User: The target is a type II toxin-antitoxin system RelE/ParE family toxin from Parabacteroides.

Target sequence: MAYQVKWMPNAQSQRKEILYYGLQAFGLNAARKMRESIIHMADLLERNPYMGMQEPLLSHYTYTYRSFVFHANYKLVYRVDEATYTIIVVAIWDTRREPKSLANDIDL

Starting antibody Fv, each chain numbered sequentially: VH: QVQLQESGPGLVKPSETLSLTCSISGVSIDIFRWSWIRQSPGKGLEWIGYIYYSGNANYNPSLKSRLTISVDTSKNQFSLKITSVTAADTAVYYCASRYNFRFKALAYWGQGTPVTVSS VL: EIVLTQSPATLSVSPGGRASLSCRASQSISNFLSWYQQKPGQAPRLVIYGASNRITDISPRFSGSRSGTDFNLTISRMQSGDFAVYFCQQDYSLPLTFGQGTKLEIK

A model of the two together, with the target as the first chain:
């Protein structure tokens, strides 16, 4: 079975914001490389849906959320929908921010 | 480039609802987290809340019971409502957005709109 | 809630002089601190983000630094346009909070 990655609205905004900052601060080549890194990460998830560790900061919710760190201090937060073979990305998170704040900026 | 402009009534009667709109140009509303900030002589700069274009909002706990922030994506606008206003809600109201996802600094500000709560 | 305490409340500096403004956080906020300049009748203007990064078009005369929970804004060779109120702001945790401001005035 082939899994597909889908991005929830808040995660889409966070991805766009990271790319917008990269373009404005470091130019087109840097933004392009960041975009390629995000695509590569999504491809890895499609082949390894459970590669992320369970996310303890979201353990109180109905779905099981997982995360893994990529690109310096960012982590990707997601869940797996086995009924639809879909990996649902809910956030890109800076791991240096207050851990309790994670739920504030995601679509649960 | 990115430009924000507040609009709404400058005078509101006590116990009524304060209602403001921020118009966004230069970027789509789906790119940033959008904030309301107010400033008064008594409390200085105070964060009111922010919203994503999805409708996901976070409010200052001191105001949360009286606040609604909402989005109109078709108009590229977001809005603020504060119910049951008192003289303590008299302030200059700003809309603002962050510069950088990581550091969340507010780089884009409206010019501000003064709101007075008075009989 | 994270309290940001700015000092001094008012700082008098001669034109061409150097100003040093302090902001102390009540707990660790990493480098999630920004500095804003505000002139009378205007919105705040971002000058420093991430404790030490100047926003585009801000003179290198402005410099931000961090030591633990103590943050400083230094302005060298003060010009007439630098005399304003300066605020620090944290975005480490909700609620987002601002310092009370430091008024930088002509000596």
């Amino acid at each position: 079975m082939a899994y597909q990655v889908k991005w929830m609205p808040n995660a889409q905004s966070q991805r766009k914001e990271i790319l917008y900052y990269g373009l404005q601060a470091f130019g087109l080549n840097a933004a392009r490389k960041m975009r390629e890194s995000i695509i590569h990460m999504a491809d890895l998830l499609e082949r390894n849906p459970y590669m992320g560790m369970q996310e303890p900061l979201l353990s109180h919710y109905t779905y099981t959320y997982r995360s893994f760190v990529f690109h310096a201090n960012y982590k990707l937060v997601y869940r797996v929908d086995e009924a639809t073979y879909t990996i649902i990305v809910v956030a890109i998170w800076d791991t240096r921010r207050e851990p309790k704040s994670l739920a504030n900026d995601i679509d649960l | 480039q990115v430009q924000l402009q507040e609009s709404g009534p400058g005078l509101v009667k006590p116990s009524e609802t304060l209602s403001l709109t921020c118009s966004i140009s230069g970027v789509s509303i789906d790119i940033f987290r959008w904030s309301w900030i107010r400033q008064s002589p008594g409390k200085g700069l105070e964060w009111i809340g922010y919203i994503y274009y999805s409708g996901n909002a976070n409010y200052n706990p001191s105001l949360k019971s009286r606040l609604t922030i909402s989005v109109d994506t078709s108009k590229n606008q977001f809005s603020l409502k504060i119910t049951s206003v008192t003289a303590a809600d008299t302030a200059v109201y700003y809309c603002a957005s962050r510069y950088n996802f990581r550091f969340k600094a507010l780089a884009y500000w409206g010019q501000g709109t003064p709101v007075t709560v008075s009989s | 809630e994270i309290v940001l305490t700015q000092s001094p409340a008012t700082l008098s500096v001669s034109p061409g002089g150097r100003a040093s403004l302090s902001c102390r956080a009540s707990q660790s906020i990493s480098n999630f601190l920004s500095w804003y300049q505000q002139k009378p009748g205007q919105a705040p203007r971002l000058v420093i983000y991430g404790a030490s990064n100047r926003i585009t078009d801000i003179s290198p005369r402005f410099s931000g630094s961090r030591s633990g929970t103590d943050f400083n804004l230094t302005i060298s060779r003060m010009q007439s346009g630098d005399f304003a109120v300066y605020f620090c702001q944290q975005d480490y945790s909700l609620p987002l909070t601002f310092g009370q401001g430091t008024k930088l005035e002509i000596k």

All structures and effects here come from comparing computed predictions, not from measurement.

The first step is heavy Y53G + light Y92V. Heavy Tyr53 rests on the target's Pro9, and light Tyr92 on its Arg97 and Glu98. How does the variant bind compared with the start?

Expert: It is predicted to bind more weakly. No reliable pose emerges, so its contacts are unknown. Both replacements remove aromatic surface, which may explain the loss.

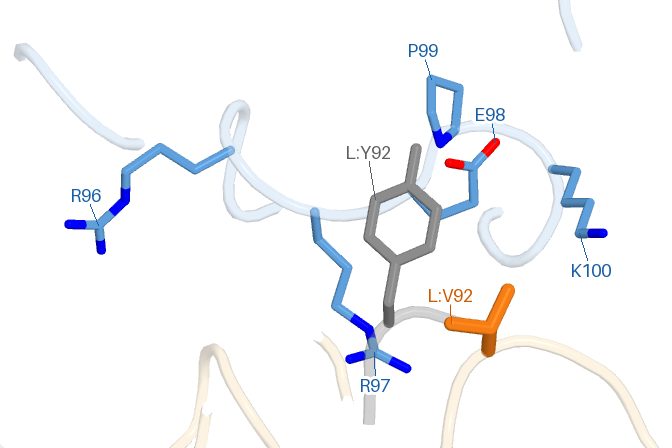
Light Y92V near the target's Arg97 and Glu98, with the old side chain gray, the new one orange and target residues blue. These views use one predicted model apiece and draw its polar contacts as dashes; the text follows the consensus of the predictions, so the two can differ.

User: Next is heavy Y52T + N58L + R102W with light F32D. Heavy Tyr52 touches the target's Asn10, Ser13 and Asp105, and heavy Asn58 hydrogen-bonds to its Asn104 backbone. Heavy Arg102 lies near target Arg96, and light Phe32 covers Arg96 and Arg97. Which way does this push binding?

Expert: Sharply downward in the prediction, with no trustworthy pose. Losing two contacting rings and a hydrogen-bonding amide probably outweighs any relief from separating two positive charges.

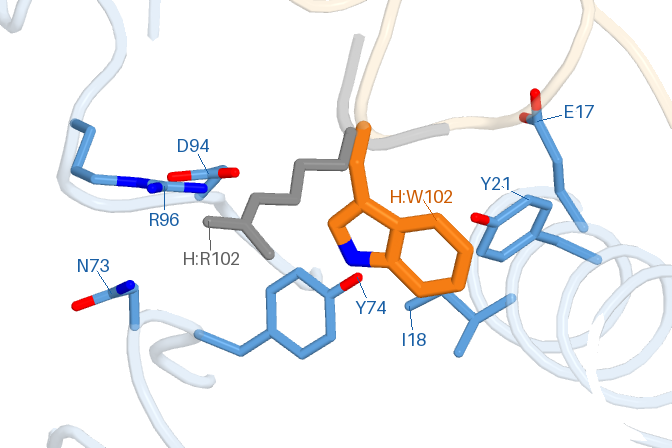
Heavy R102W, overlaid on the earlier pose, near the target's Tyr21, Asp94 and Arg96.

User: What's the verdict on heavy V27L + F32Y + N100R + F101H? Val27 grazes the target's Tyr20, Phe32 lies against its Glu17 and Tyr20, and Asn100 hydrogen-bonds to its Tyr21. Phe101 nestles among target Gln14, Glu17, Ile18, Tyr74 and Ile92.

Expert: Unfavorable: much weaker predicted binding, and the model cannot place the antibody confidently. Polar histidine may suit that largely hydrophobic pocket poorly, though any of the replacements could contribute.

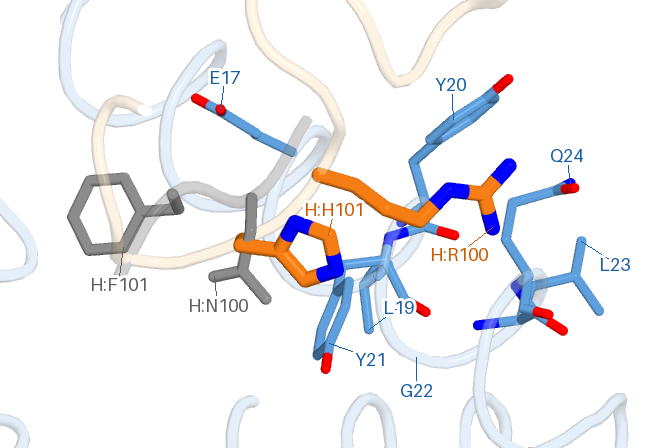
Heavy F101H + N100R, overlaid on the earlier pose, near the target's Glu17, Tyr20 and Tyr21.

User: In heavy Y99H + light N31D, heavy Tyr99 leans on the target's Tyr21, while light Asn31 has no lasting contact. How does this variant compare?

Expert: It is predicted to bind far more tightly and becomes the working design. Heavy His99 only brushes target Glu17 and Arg97, and light Asp31 makes no consistent contact. Heavy Ile31 gains a backbone hydrogen bond to target Ser13, while heavy Arg98 loses its salt bridge to Glu17. The smaller ring may let CDR-H3 settle differently, but the contacts don't readily explain so large a gain.

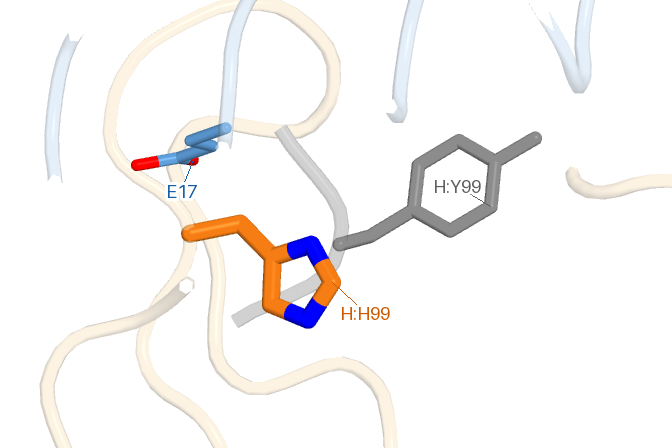
Heavy Y99H near the target's Glu17, with the old binder overlaid on the new pose.

User: Now heavy Y52F + F101I. Tyr52 keeps its packing and here hydrogen-bonds to target Gln14 and Asp105, while Phe101 fills the pocket. In which direction does binding move?

Expert: Steeply downward, by prediction. Heavy Phe52 touches target Pro9, Asn10 and Ser13 but lacks the hydroxyl for either bond. Heavy Ile101 stays in the pocket without reaching Ile92. Both the hydroxyl and the ring's reach plausibly matter.

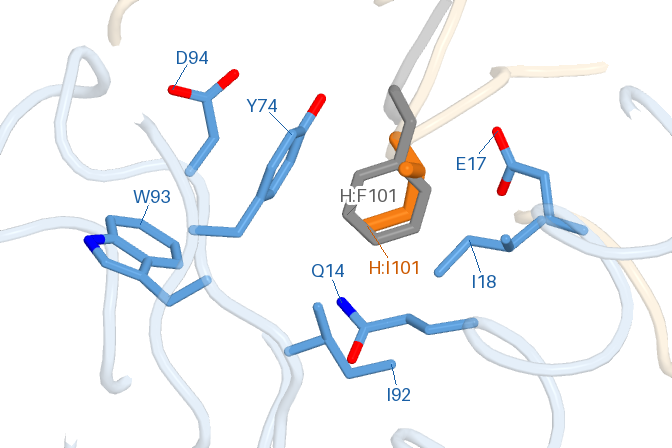
Heavy F101I among the target's Gln14, Glu17, Ile18, Tyr74 and Ile92.

User: Heavy Asp30 forms a salt bridge with target Lys16 and a backbone hydrogen bond to Ser13. Light Phe32 covers target Arg96 and Arg97. What's the verdict on heavy D30E + light F32E?

Expert: Unfavorable: far weaker computed binding. Heavy Glu30 keeps the salt bridge but loses the Ser13 bond. Light Glu32 pairs with target Arg97 and hydrogen-bonds to Ser101, yet the pose shifts, and heavy Arg33 and Tyr50 let go of target Asp105. A new charge pair apparently cannot make up for that disruption.

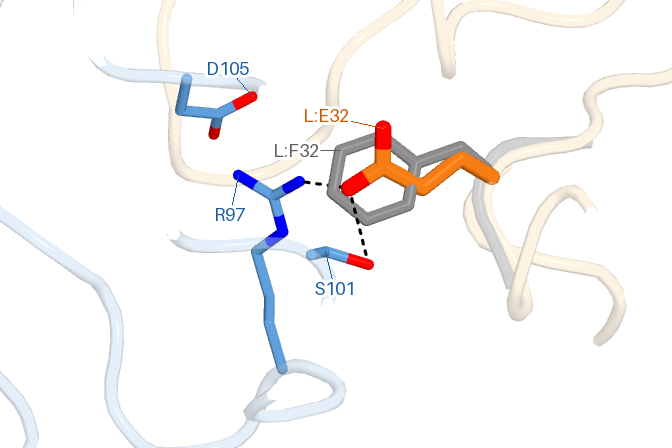
Light F32E near the target's Arg97, Ser101 and Asp105, with the old binder overlaid on the new pose.

User: Take heavy D30S + Y52R + N56L + R102Y. Asp30 and Tyr52 hold the same contacts, Asn56 skims target Asn10 and Asn104, and Arg102 now rests on target Tyr21. How does it compare with the working design?

Expert: It is expected to bind much more weakly. Heavy Tyr102 packs broadly from target Glu17 to Phe26, but heavy Ser30 offers Lys16 only a hydrogen bond. Heavy Arg52 bonds to the target's Asn104 and Asp105 backbone without the old packing, and heavy Leu56 makes only glancing contact. The losses at 30 and 52 may outweigh the added surface.

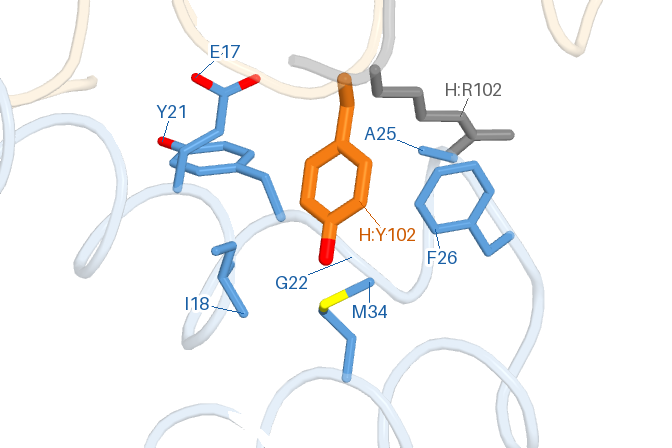
Heavy R102Y near the target's Glu17, Ile18, Tyr21 and Phe26, with the old binder overlaid on the new pose.

User: Which way does heavy I31V + Y52R push binding? Ile31 lies on target Lys16, Glu17 and Tyr20 and bonds to Ser13 through its backbone. Tyr52 spans target Asn10, Ser13, Gln14 and Asp105.

Expert: Strongly downward in the model. Heavy Val31 keeps the packing but loses the bond. Heavy Arg52 reaches target Asn10 and the Asp105 backbone, leaving Ser13 and Gln14. A flexible arginine seems a poor substitute for a rigid ring with a hydroxyl.

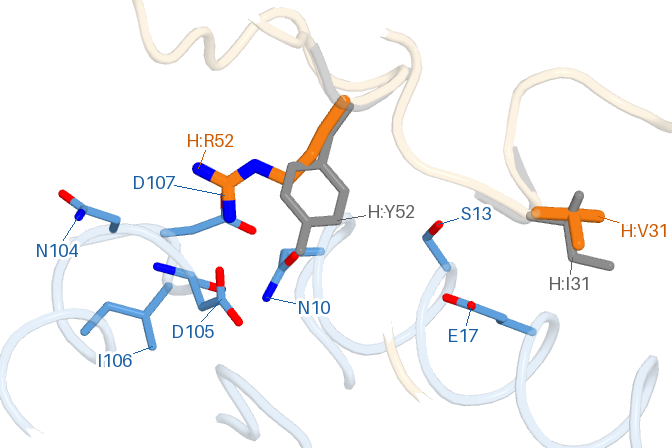
Heavy Y52R + I31V near the target's Asn10, Ser13, Glu17 and Asp105.

User: Next is heavy N100F + R102P with light S30N + N53I. Heavy Asn100 now hydrogen-bonds to target Glu17 and Arg97, and heavy Arg102 rests on Tyr21. Neither light residue has a lasting contact. What's the verdict?

Expert: Favorable: stronger predicted binding, so all four carry forward. Heavy Phe100 enters the pocket by target Ile18, Tyr74 and Ile92, partly displacing heavy Phe101. Heavy Pro102 keeps the Tyr21 contact. Light Asn30 bonds to the target's Arg96 backbone, while light Ile53 stays clear. Added hydrophobic packing and a stiffer loop could both help, but their shares are unknown.

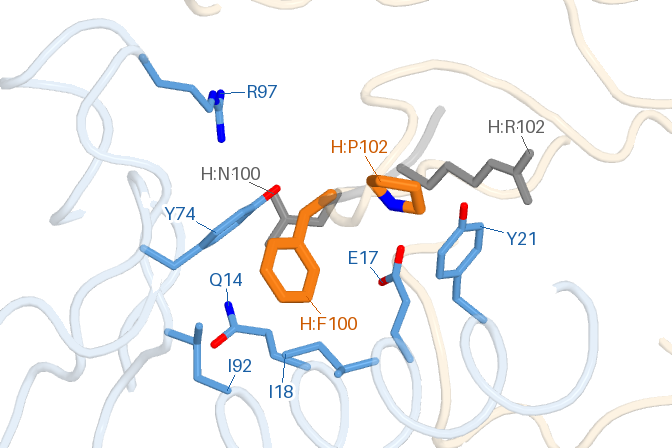
Heavy N100F + R102P near the target's Ile18, Tyr21, Tyr74 and Ile92.

User: In heavy D30S + light Y92D, heavy Asp30 pairs with target Lys16. Light Tyr92 lies on target Arg97 and Glu98, sharing a backbone hydrogen bond with the latter. How does the variant bind?

Expert: Far more weakly than the working design, the model predicts. Heavy Ser30 reduces the salt bridge to a hydrogen bond. Light Asp92 loses the Arg97 packing and puts a negative charge beside Glu98. Both changes look electrostatically costly.

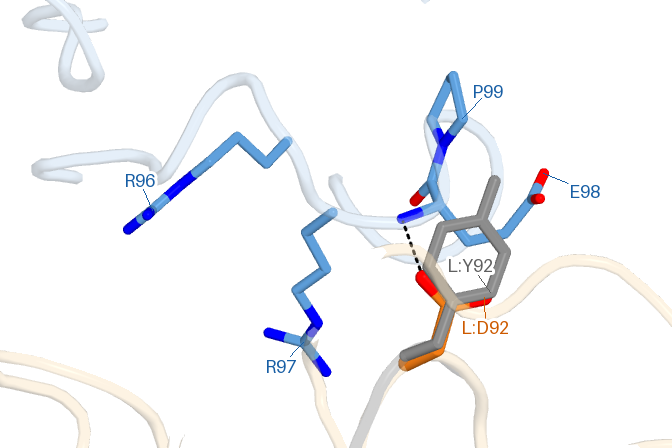
Light Y92D beside the target's Arg97 and Glu98.

User: Heavy Ile31 covers target Lys16, Glu17 and Tyr20, and light Leu94 touches target Asn104. Where does heavy I31G + light L94I send binding?

Expert: A long way downward, as computed. Light Ile94 preserves its contact, but heavy Gly31 merely grazes target Ser13, and neighboring heavy Phe32 loses its hold on Glu17. The missing side chain against the helix is the likelier cause.

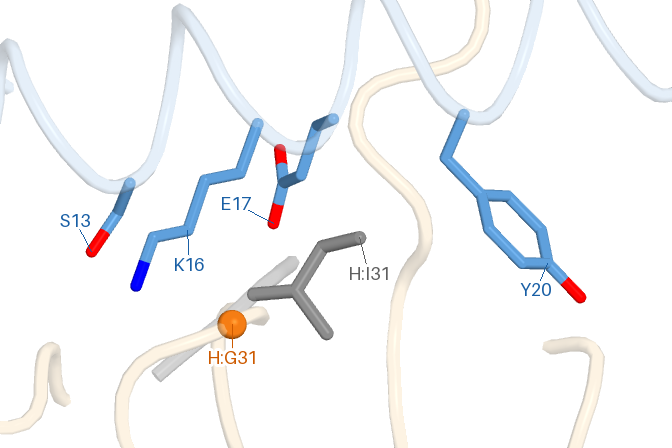
Heavy I31G near the target's Ser13, Lys16, Glu17 and Tyr20.

User: What's the verdict on heavy Y53S + K104G? Tyr53 touches target Pro9 and Ser13 and hydrogen-bonds to Gln12. Lys104 bonds to target Tyr74 and forms a salt bridge with Asp94.

Expert: Favorable: predicted binding strengthens, and this becomes the working design. Heavy Ser53 has no regular contact, and heavy Gly104 just brushes target Arg97. Heavy Arg33 switches from target Asp105 to Glu17 and Ser13, moving away from the like-charged Arg97. The local contacts don't explain the gain, though the extra room may allow a better overall fit.

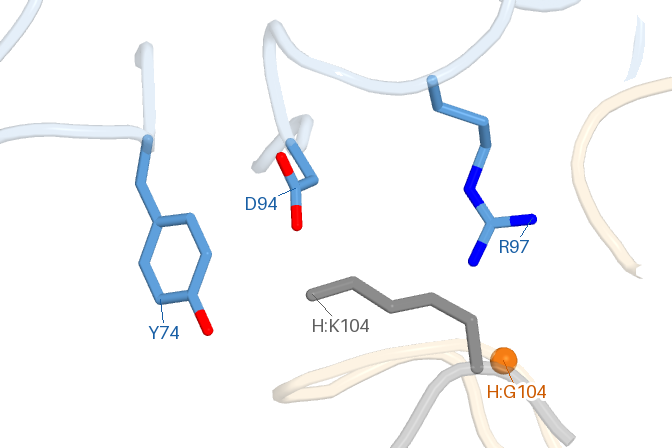
Heavy K104G near the target's Tyr74, Asp94 and Arg97.

User: Consider heavy D30T + F103S. Asp30 still pairs with target Lys16, and Phe103 lies against target Arg96. How does it compare?

Expert: It is predicted to bind much more weakly. Heavy Thr30 hydrogen-bonds to Lys16 without a charge, and heavy Ser103 loses touch with the target. Giving up both a salt bridge and a ring against arginine probably accounts for it.

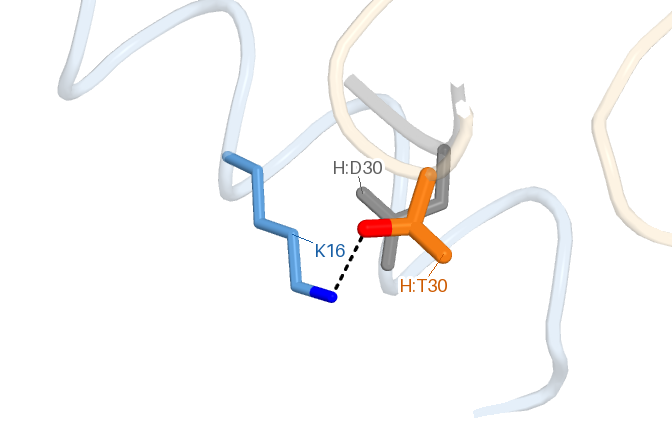
Heavy D30T beside the target's Lys16.

User: Now heavy F32I + H99K + F100K with light F32H. Heavy Phe32 touches target Glu17 and Tyr20, and heavy His99 grazes Glu17. Heavy Phe100 now lies on target Arg97 and Asp105, with backbone bonds to Glu17 and Arg97. Light Phe32 covers target Asp94, Arg96 and Arg97. Which direction?

Expert: Sharply downward in the prediction. The pose moves, the three new heavy residues make little or no contact, and heavy Asp30 loses its salt bridge. Light His32 bonds to Asp94 and retains only the Arg97 packing. Losing three phenylalanines while adding positive charge near the target's arginines likely unseats the antibody.

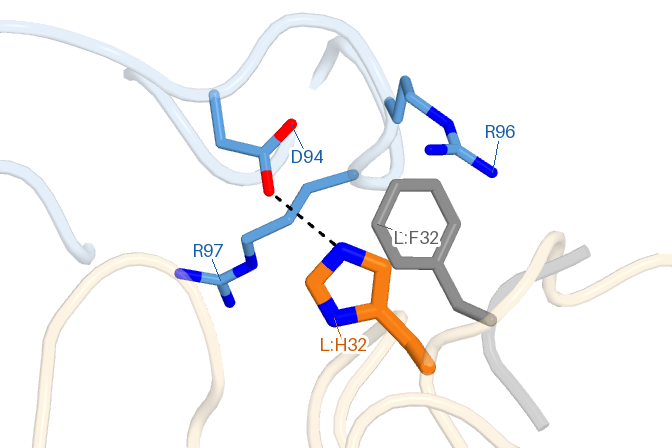
Light F32H near the target's Asp94, Arg96 and Arg97.

User: What's the verdict on heavy D30S + F32K + Y108V with light Y92S? Heavy Asp30 holds target Lys16, heavy Phe32 meets Glu17 and Tyr20, and heavy Tyr108 hydrogen-bonds to Tyr20. Light Tyr92 covers target Arg97 and Glu98.

Expert: Unfavorable: much weaker modelled binding, with no dependable pose. Support is probably lost on the target's helix and loop at once.

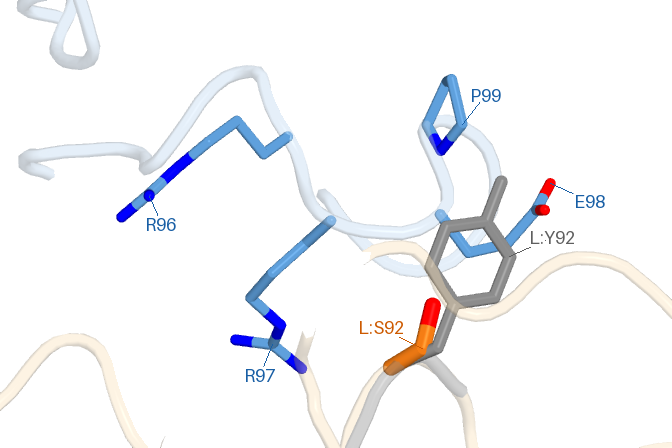
Light Y92S near the target's Arg97 and Glu98.

User: Heavy Arg33 bonds to target Ser13 and pairs with Glu17, while light Asn30 bonds to the target's Arg96 backbone. How does heavy R33Y + light N30Y bind?

Expert: Far more weakly, according to the prediction. Heavy Tyr33 contacts target Gln14 instead, heavy Tyr52 loses its own Gln14 bond, and light Tyr30 hardly reaches Arg96. Bulky rings seem unable to replace these specific polar links.

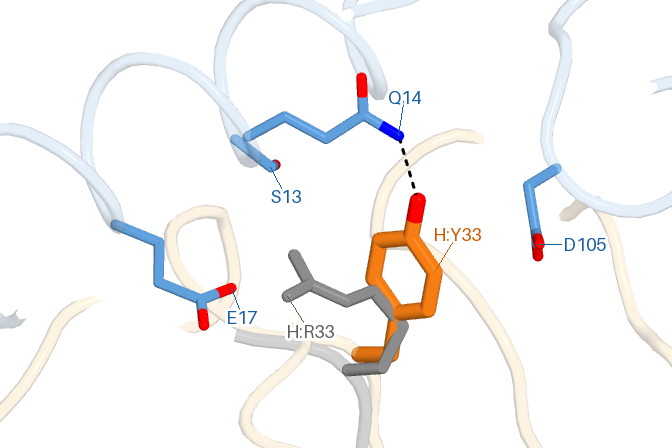
Heavy R33Y near the target's Ser13, Gln14, Glu17 and Asp105.

User: Which design is best overall?

Expert: The one carrying heavy Y53S + Y99H + N100F + R102P + K104G and light S30N + N31D + N53I. It has a confidently modelled interface and is predicted to bind far more tightly than the start.

Its sequence: VH: QVQLQESGPGLVKPSETLSLTCSISGVSIDIFRWSWIRQSPGKGLEWIGYIYSSGNANYNPSLKSRLTISVDTSKNQFSLKITSVTAADTAVYYCASRHFFPFGALAYWGQGTPVTVSS VL: EIVLTQSPATLSVSPGGRASLSCRASQSINDFLSWYQQKPGQAPRLVIYGASIRITDISPRFSGSRSGTDFNLTISRMQSGDFAVYFCQQDYSLPLTFGQGTKLEIK

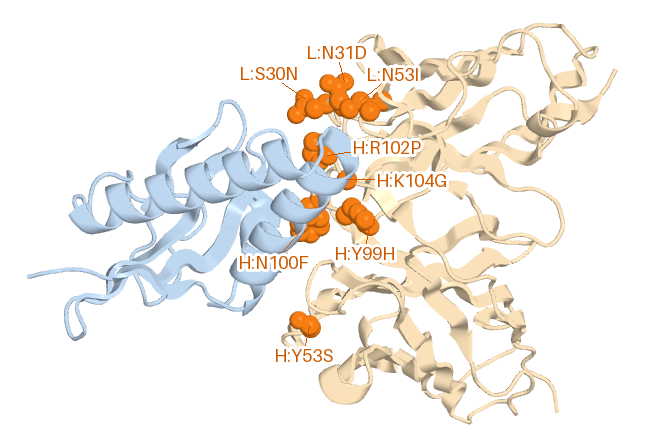
The final complex, with the target pale blue, the binder pale orange and side chains that differ from the start as orange spheres.

User: What does this target want from a binder?

Expert: Along the target's Ser13 to Tyr21 helix, the predictions favor heavy Asp30 against Lys16, hydrophobic heavy Ile31 and Phe32, and heavy Arg33 against Glu17. They favor heavy Phe101 in the pocket by target Ile18, Tyr74 and Ile92, and heavy Tyr52 bridging Gln14 and Asp105. The target's Arg96 to Glu98 loop is best met by rings at heavy 100 and 103 and light 32 and 92, with light Asn30 bonding to its backbone. Heavy 53, 99, 102 and 104 can accept smaller side chains.

The predictions disfavor trading the core rings for small or charged residues, neutralizing heavy 30, and placing an acid beside target Glu98. Since every step combines replacements, these preferences for individual positions remain inferences.